# Mutations in a nanobody directed at cytochrome b562

Target, cytochrome b562 from an unclassified Gilvimarinus: MKKLLSVLALSLLAVACSKPDPLHESMESMGDSFKAMRESNDLAQMQSDWDAFKEARSVAAAQTMGPEEQKDFEQGMQRLAKLSKVVDAAFASGDVEAVKASLQKLGKVRKKYHDKLKVD

Starting nanobody: QVQLVESGGGLVQPGRSLRLSCAASGYTYISLYSAWYRQAPGKQRELVASITSSGTTNYADSVKGRFTISRDNGKNTVYLQMNSLKPEDTAVYYCNVNARSYWGQGTQVTVSS

In silico complex, binder last:
């Protein structure tokens, strides 16, 4: 009876922990799309990855964090939004190297706020 | 885990139409980004069409005006309507979500006389 109850309880917790989290999913998608752009030289694929990044940032920006993290989170999302205009202009130029340079700026901001928000 | 299941491929004559479907599971929140890629024999996998959860679309030049990507969030499904098919459209078509993070197994489309 003890072992059966423990297995049932663990199974229920595992199912509950697998539920989607819009903040986690959008942050993961920003990371994945950023990595895909950085590793590519195909502007059409990079544009598609960039569309994915912008959608994920928009979804993330609509989420709420804990009260101590909320200001830094909002500031990070706002700075990414401002830098997205720089990245947009780089794509419009059609120059892969200009896109790569703009992604370096975006990447520094994303890493700064990602690291801040992971602090306990 | 995300699972993607493509369907709707087949053998068709030039000028005909096909509709591909991609059903997603394990992603119970809205798919943020979906795309169709294709790979013809001896060629690299290439983007065909993409759509965001807000409905923004993008198309490869070779398919503009012939193909339409759409989504049904209620069914967690993405579609590719392929009209005026040409032999050059012959390929394995892959569903993709999250900017190339999750892929389906692919469905064969063959356009031949």
């Amino acid at each position: 009876m003890k072992k059966l109850l423990s297995v049932l309880a663990l199974s229920l917790l595992a199912v509950a922990c697998s539920k989607p989290d819009p903040l986690h999913e959008s942050m993961e998608s920003m990371g994945d799309s950023f990595k895909a752009m950085r590793e590519s030289n195909d502007l059409a694929q990079m544009q598609s990855d960039w569309d994915a990044f912008k959608e994920a940032r928009s979804v993330a920006a609509a989420q709420t964090m804990g009260p101590e993290e909320q200001k830094d989170f909002e500031q990070g999302m706002q700075r990414l939004a401002k830098l997205s205009k720089v990245v947009d202009a780089a794509f419009a130029s059609g120059d892969v190297e200009a896109v790569k340079a703009s992604l370096q700026k975006l990447g520094k901001v994303r890493k700064k706020y990602h690291d801040k928000l992971k602090v306990d | 885990q995300v699972q993607l299941v493509e369907s709707g491929g087949g053998l068709v004559q030039p000028g005909r139409s096909l509709r591909l479907s991609c059903a997603a599971s394990g992603y119970t929140y809205i798919s943020l980004y979906s795309a169709w890629y294709r790979q013809a024999p001896g060629k690299q996998r290439e983007l065909v069409a993409s759509i965001t959860s807000s409905g923004t679309t993008n198309y490869a030049d070779s398919v503009k005006g012939r193909f339409t990507i759409s989504r049904d969030n209620g069914k967690n499904t993405v579609y590719l309507q392929m009209n005026s098919l040409k032999p050059e459209d012959t390929a394995v078509y892959y569903c993709n979500v999250n900017a190339r993070s999750y892929w389906g197994q692919g469905t064969q489309v063959t356009v031949s006389s």

The site is largely helical, with small target residues such as Ala52 and Ala56 lying among the acidic Asp32, Asp49, Asp51 and Glu55. All three binder CDR loops and part of the framework touch it. Numbering is sequential along each chain and follows no antibody scheme.

None of these binders has been made or assayed; structures and outcomes alike are computed. Each mutant is built from and compared with the parent sequence, the best design so far.

## S50Y+A99Y+R100Y

Binder Ser50 (CDR2) grazes target Ser48. In CDR3, Ala99 contacts target Ser33, while Arg100 forms a salt bridge with target Asp49 and hydrogen bonds to Gln45 and the Ala36 backbone. The mutations are predicted to destabilize the complex. No reliable pose emerges; added bulk or the lost salt bridge could be responsible.

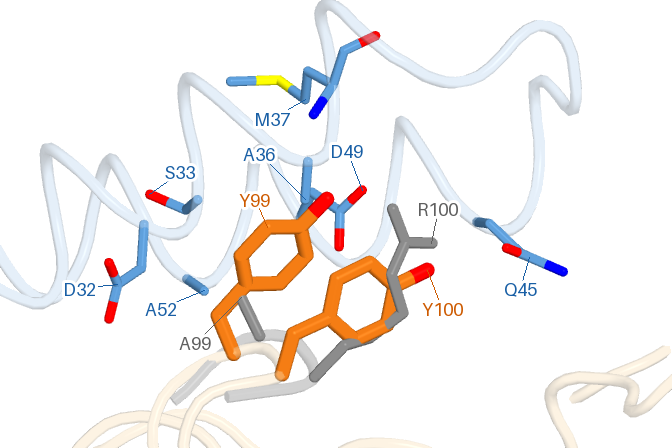
A99Y+R100Y overlaid on the parent pose near target Ser33 and Asp49, with old side chains gray, new ones orange and target residues blue. The close-ups each come from a single predicted structure, whose polar contacts are dashed; the discussion ignores those that don't recur across predictions.

## S101Y

Binder Ser101 (CDR3) hydrogen-bonds to target Asp32. Tyrosine gives looser predicted binding than the parent sequence. Its placement is uncertain, but the ring may carry the hydroxyl too far to keep that bond.

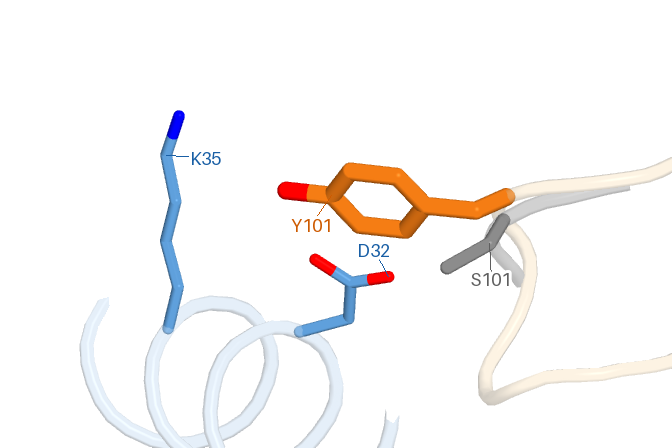
S101Y beside target Asp32 and Lys35.

## L32T

Binder Leu32 (CDR1) rests against target Ser26, Ala56 and Val59. Predicted affinity declines with threonine. The new contacts are unresolved, though a shorter, more polar side chain probably covers this mostly nonpolar patch less well.

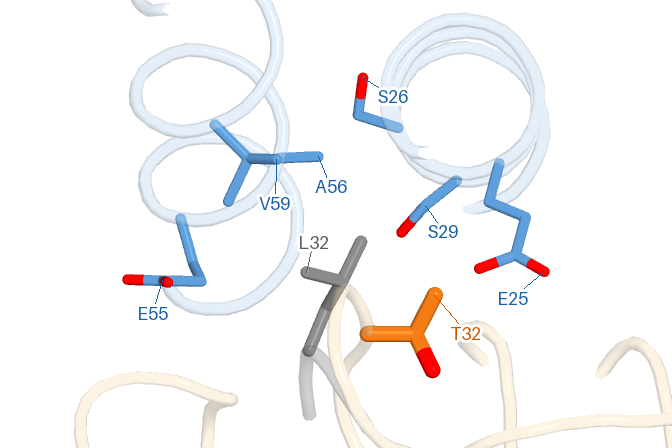
L32T near target Ser26, Ala56 and Val59.

## Y33M

Binder Tyr33 (CDR1) lies against target Ser48 and Ala52, hydrogen-bonding to the serine. Methionine is predicted to stabilize the complex and joins the parent sequence. It keeps only the Ala52 contact, suggesting that a flexible nonpolar chain suits this spot better than a ring with a hydrogen bond.

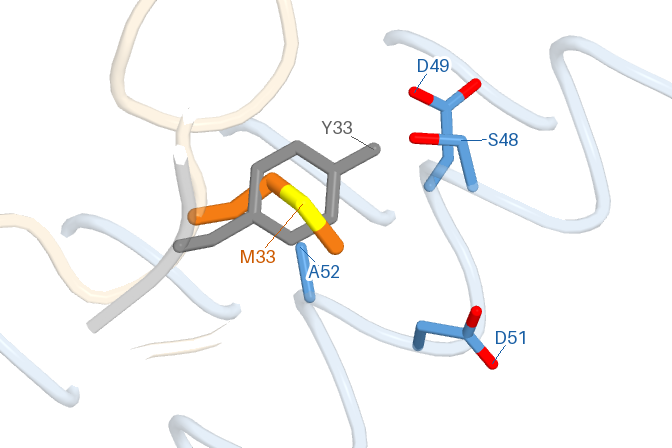
Y33M near target Ser48 and Ala52.

## Y29L+R100K+S101V

Binder Tyr29 (CDR1) touches target Pro22, Arg100 engages target Ala36 and Asp49, and Ser101 bonds to target Asp32. Modelled binding is much looser for the mutant. It has no dependable pose, and disruption of the polar CDR3 contacts is one possible cause.

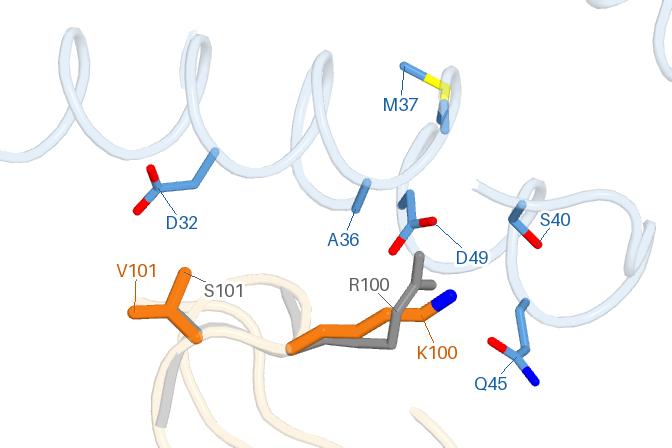
R100K+S101V overlaid on the parent pose near target Asp32 and Asp49.

## Y29R+S54R+N98D

Binder Tyr29 meets target Pro22, Ser54 (CDR2) hydrogen-bonds to target Glu55 through backbone and side chain, and Asn98 (CDR3) brushes target Asp32. Expected affinity falls. The geometry is uncertain, but losing the serine hydroxyl or bringing two acids together could each be costly.

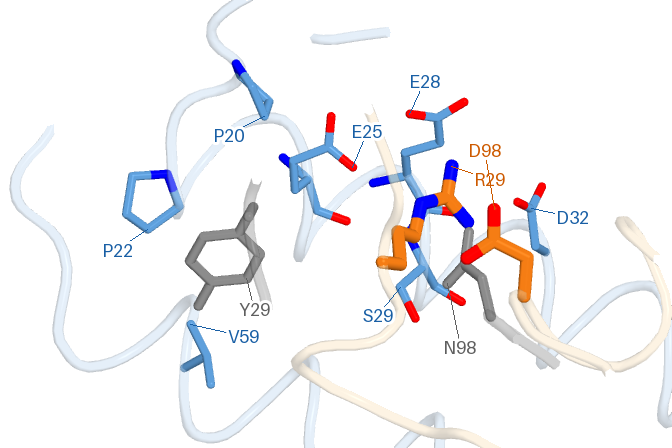
Y29R+N98D overlaid on the parent pose near target Pro22 and Asp32.

## R100K

Binder Arg100 pairs with target Asp49 and hydrogen-bonds to the target's Ala36 backbone. Lysine is predicted to destabilize the complex severely, and the binder cannot be placed reliably. Charge is preserved, so this parent sequence probably depends on the ability of arginine's guanidinium group to bond with several partners at once.

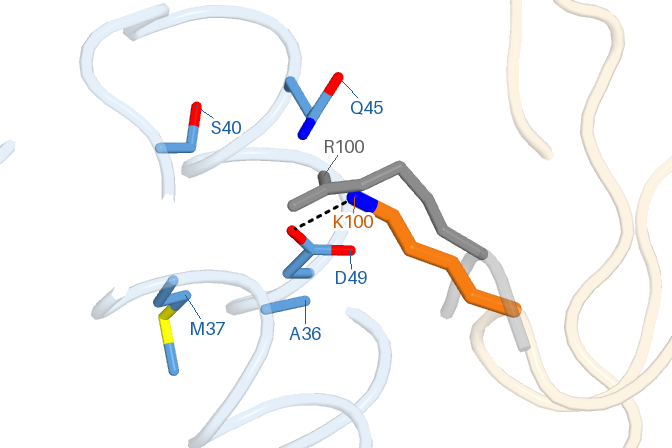
R100K near target Ala36, Gln45 and Asp49.

## L32N+N98E+A99K

Binder Leu32 contacts target Ser26, Glu55 and Ala56, Asn98 skims target Asp32, and Ala99 meets target Ser33. Together the mutations produce far looser computed binding. No trustworthy pose results; as with L32T, a polar residue at position 32 may contribute.

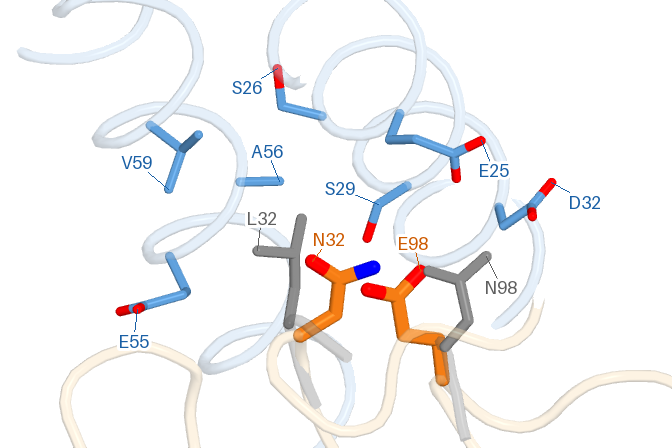
L32N+N98E overlaid on the parent pose near target Asp32 and Ala56.

## L32I+S53R+N58T

Binder Leu32 has the same contacts. In CDR2, Ser53 hydrogen-bonds to target Glu55, and Asn58 only grazes target Ala44, Gln47, Ser48 and Asp51. Predicted affinity improves greatly, and all three mutations are carried forward.

Ile32 reaches target Ser29, Ala52, Glu55, Ala56 and Val59. Arg53 lies against target Glu55 without the former hydrogen bond, while Thr58 settles on target Gln47 and Ser48 and hydrogen-bonds to Asp51. Elsewhere, binder Ile30 gains contact with target Pro22, and framework Tyr37 bonds to target Gln45. The whole interface seems to seat better, though no single mutation can be credited.

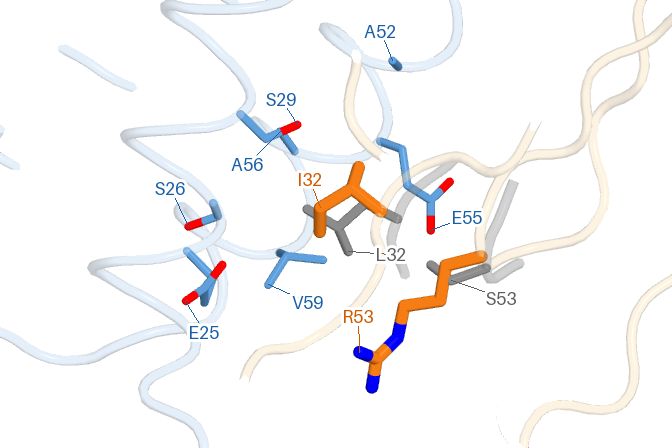
L32I+S53R near target Ala52, Glu55, Ala56 and Val59.

## T52R

Binder Thr52 (CDR2) sits against target Asp51 and Glu55. Arginine is predicted to destabilize the complex strongly. Its contacts cannot be assigned; despite the complementary charge, it may be too large for this space.

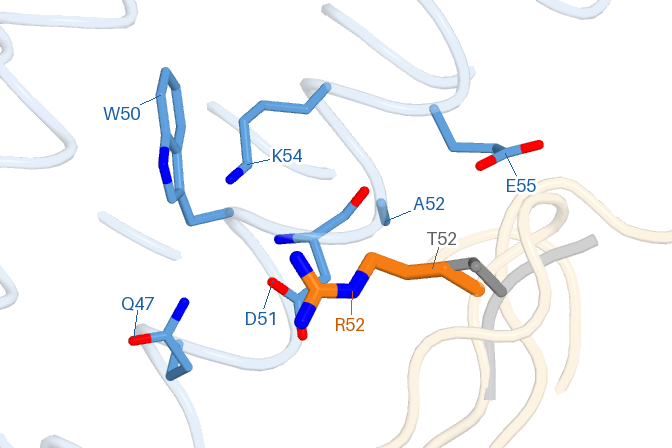
T52R overlaid on the parent pose near target Asp51 and Glu55.

## Y29R+M33Y+T56S

Binder Tyr29 now touches target Glu25, Met33 contacts target Ser48, Asp51 and Ala52, and Thr56 (CDR2) meets target Asp51. Predicted binding is much looser, with no settled pose. The earlier preference for methionine over tyrosine points to position 33, but the other mutations may share the cost.

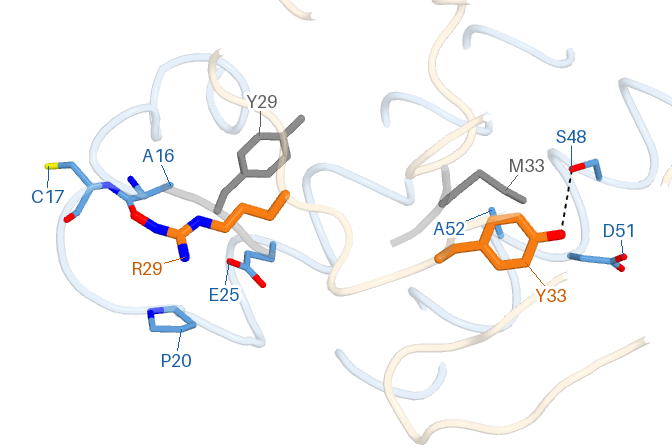
Y29R+M33Y near target Glu25, Ser48 and Ala52.

## N98Q

Binder Asn98 makes marginal contact with target Ser29 and Asp32. Computed affinity declines with glutamine. The longer side chain hydrogen-bonds to target Glu28 and Asp32, and binder Ala99 also meets Asp32, but binder Ile30 loses target Pro22. The gains in CDR3 may come at the expense of CDR1.

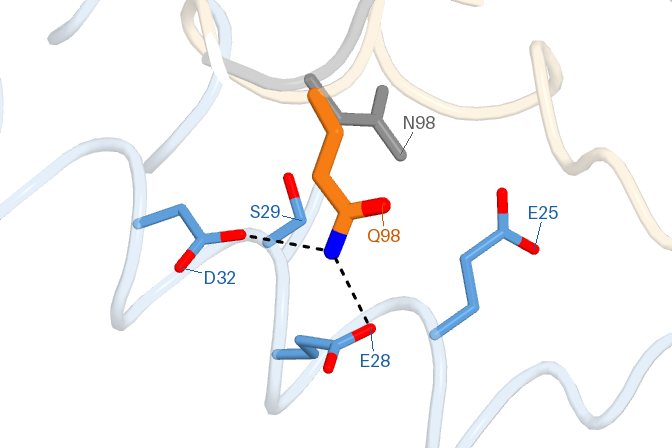
N98Q near target Glu28, Ser29 and Asp32.

## Y29G+M33L+A99G

Binder Tyr29 rests on target Glu25, Met33 spans target Ser48, Asp51 and Ala52, and Ala99 brushes target Asp32. The mutations are predicted to stabilize the complex, and this mutant becomes the parent sequence. Gly29 hardly reaches Glu25, Leu33 keeps only Ala52, and Gly99 has no lasting partner. These reduced contacts do not explain the gain.

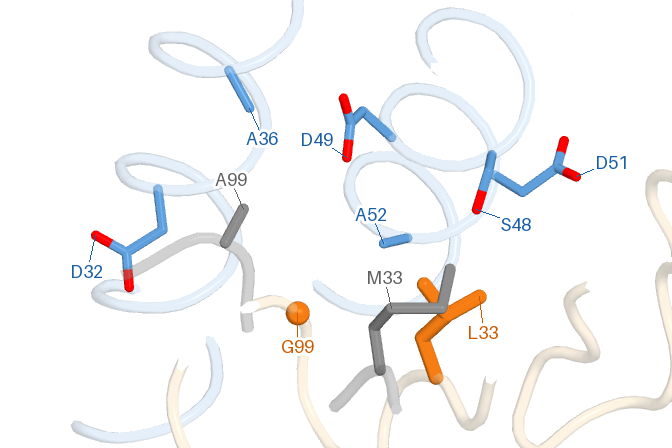
M33L+A99G near target Asp32 and Ala52.

## I32R+L33E+S50L

Binder Ile32 covers target Ala52, Glu55, Ala56 and Val59, Leu33 shares Ala52, and Ser50 now hydrogen-bonds to target Ser48. Modelled binding becomes far looser. The pose is unresolved, but charges probably suit the nonpolar patch poorly, and leucine cannot replace the serine's bond.

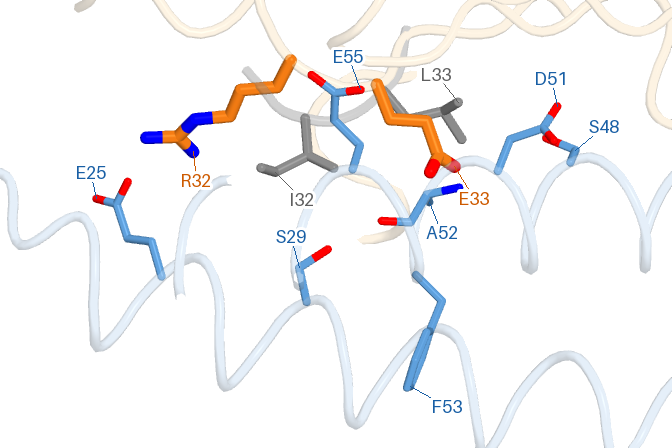
I32R+L33E overlaid on the parent pose near target Ala52 and Glu55.

## T28F+T57S+R100K

These binder residues touch the target only lightly: Thr28 (CDR1) at Pro20, Thr57 (CDR2) at Asp51, and now Arg100 at Asp32, Ser33, Ala36 and Asp49. Predicted affinity drops. Phe28 finds no steady partner, Ser57 still grazes Asp51, and Lys100 forms a salt bridge with target Asp32. Binder Tyr27 gains target Pro20, but Ile30 loses its backbone hydrogen bond to target Glu25, which may outweigh the additions.

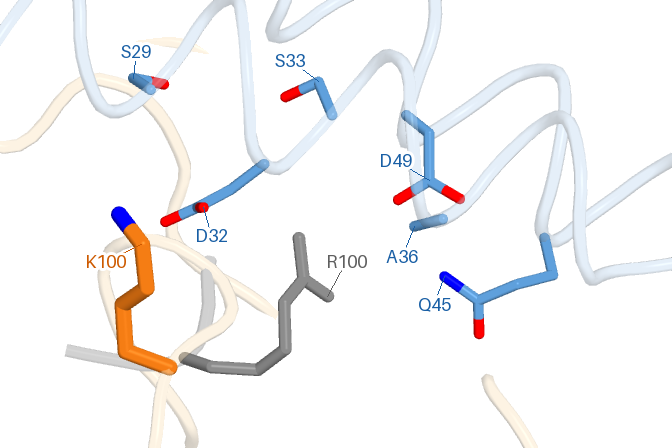
R100K near target Asp32 and Asp49.

## T28F

Binder Thr28, just within reach of target Pro20, changes alone. The mutation is predicted to destabilize the complex. Phe28 again makes no lasting contact, and although binder Asn98 gains a hydrogen bond to target Glu25, Ile30 loses its hold on target Pro22 and Glu25. The ring probably unsettles CDR1, which could also explain the preceding result.

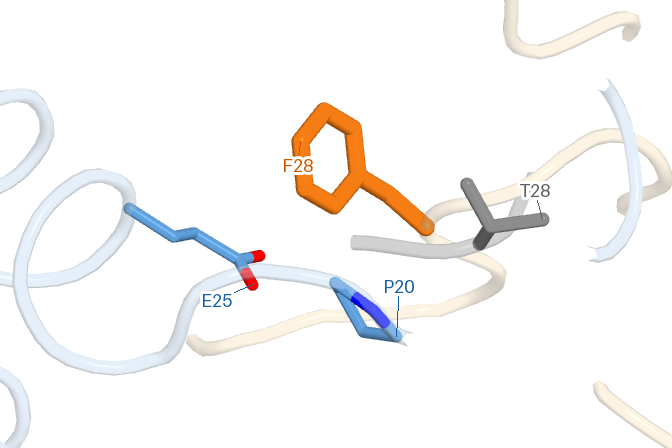
T28F near target Pro20 and Glu25, with the parent overlaid on the mutant pose.

## R100K

Binder Arg100, in faint contact with target Asp32, Ser33, Ala36 and Asp49, also changes alone. Predicted binding is about equivalent, and the parent sequence keeps arginine. Lys100 forms salt bridges with target Glu28 and Asp32 without net benefit. The earlier penalty probably disappears because arginine no longer anchors the loop.

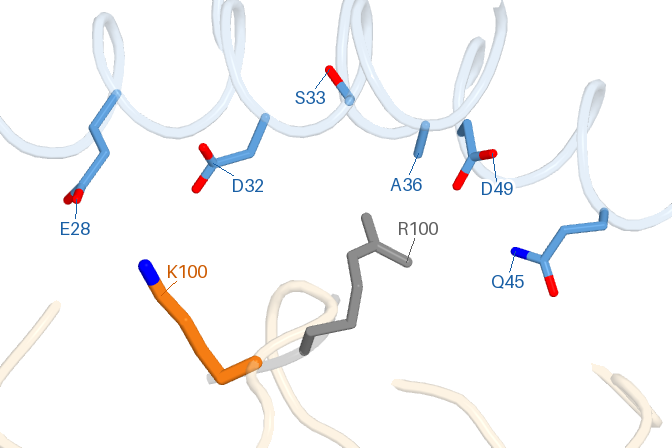
R100K near target Glu28, Asp32 and Asp49.

## L33Y+T52R+T56S

Binder Leu33 contacts target Ala52, Thr52 meets target Asp51 and Glu55, and Thr56 also touches Asp51. Expected affinity falls sharply, leaving no reliable pose. T52R carried a large penalty by itself earlier and may suffice here, although Tyr33 could add crowding.

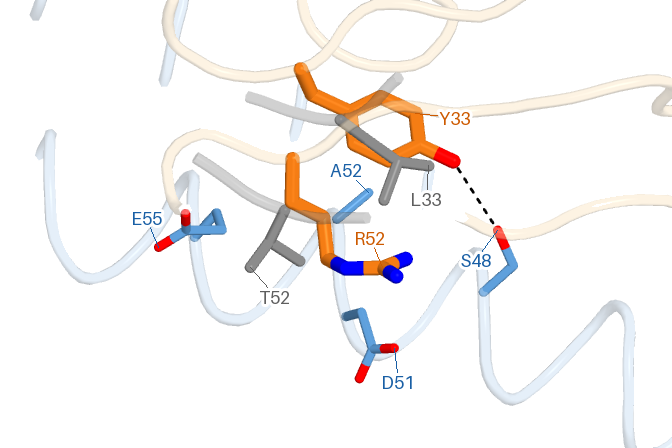
L33Y+T52R near target Asp51, Ala52 and Glu55.

## Y29G+L32I+Y33L+S53R+N58T+A99G

The best design overall, predicted to bind far better than the starting nanobody, is: QVQLVESGGGLVQPGRSLRLSCAASGYTGISILSAWYRQAPGKQRELVASITRSGTTTYADSVKGRFTISRDNGKNTVYLQMNSLKPEDTAVYYCNVNGRSYWGQGTQVTVSS

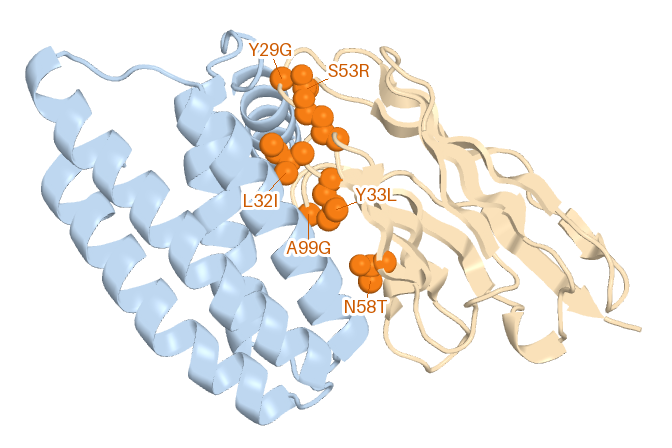
The final complex, with the target pale blue, the binder pale orange and side chains that differ from the start as orange spheres.

In this confidently modelled interface, CDR1, CDR2 and the framework carry the contacts. The predictions favor aliphatic side chains at binder positions 32 and 33, over the patch formed by target Ala52, Ala56 and Val59, with binder Ile30 held against target Pro22 and Glu25. Along target Ser48, Asp51 and Glu55, they favor small hydroxyl-bearing residues at binder positions 50, 52, 54, 56 and 58, while accommodating arginine at 53. Framework Tyr37 and Leu47 complete the interface around target Gln45.

The predictions argue against polar residues at binder position 32, aromatic rings at 28, 33 and 101, and arginine at 52, however acidic the neighboring surface. Arg100 appears important only while it bridges target Ala36 and Asp49. Overall, they favor preserving the fit of CDR1 and CDR2 over adding hydrogen bonds or salt bridges in CDR3.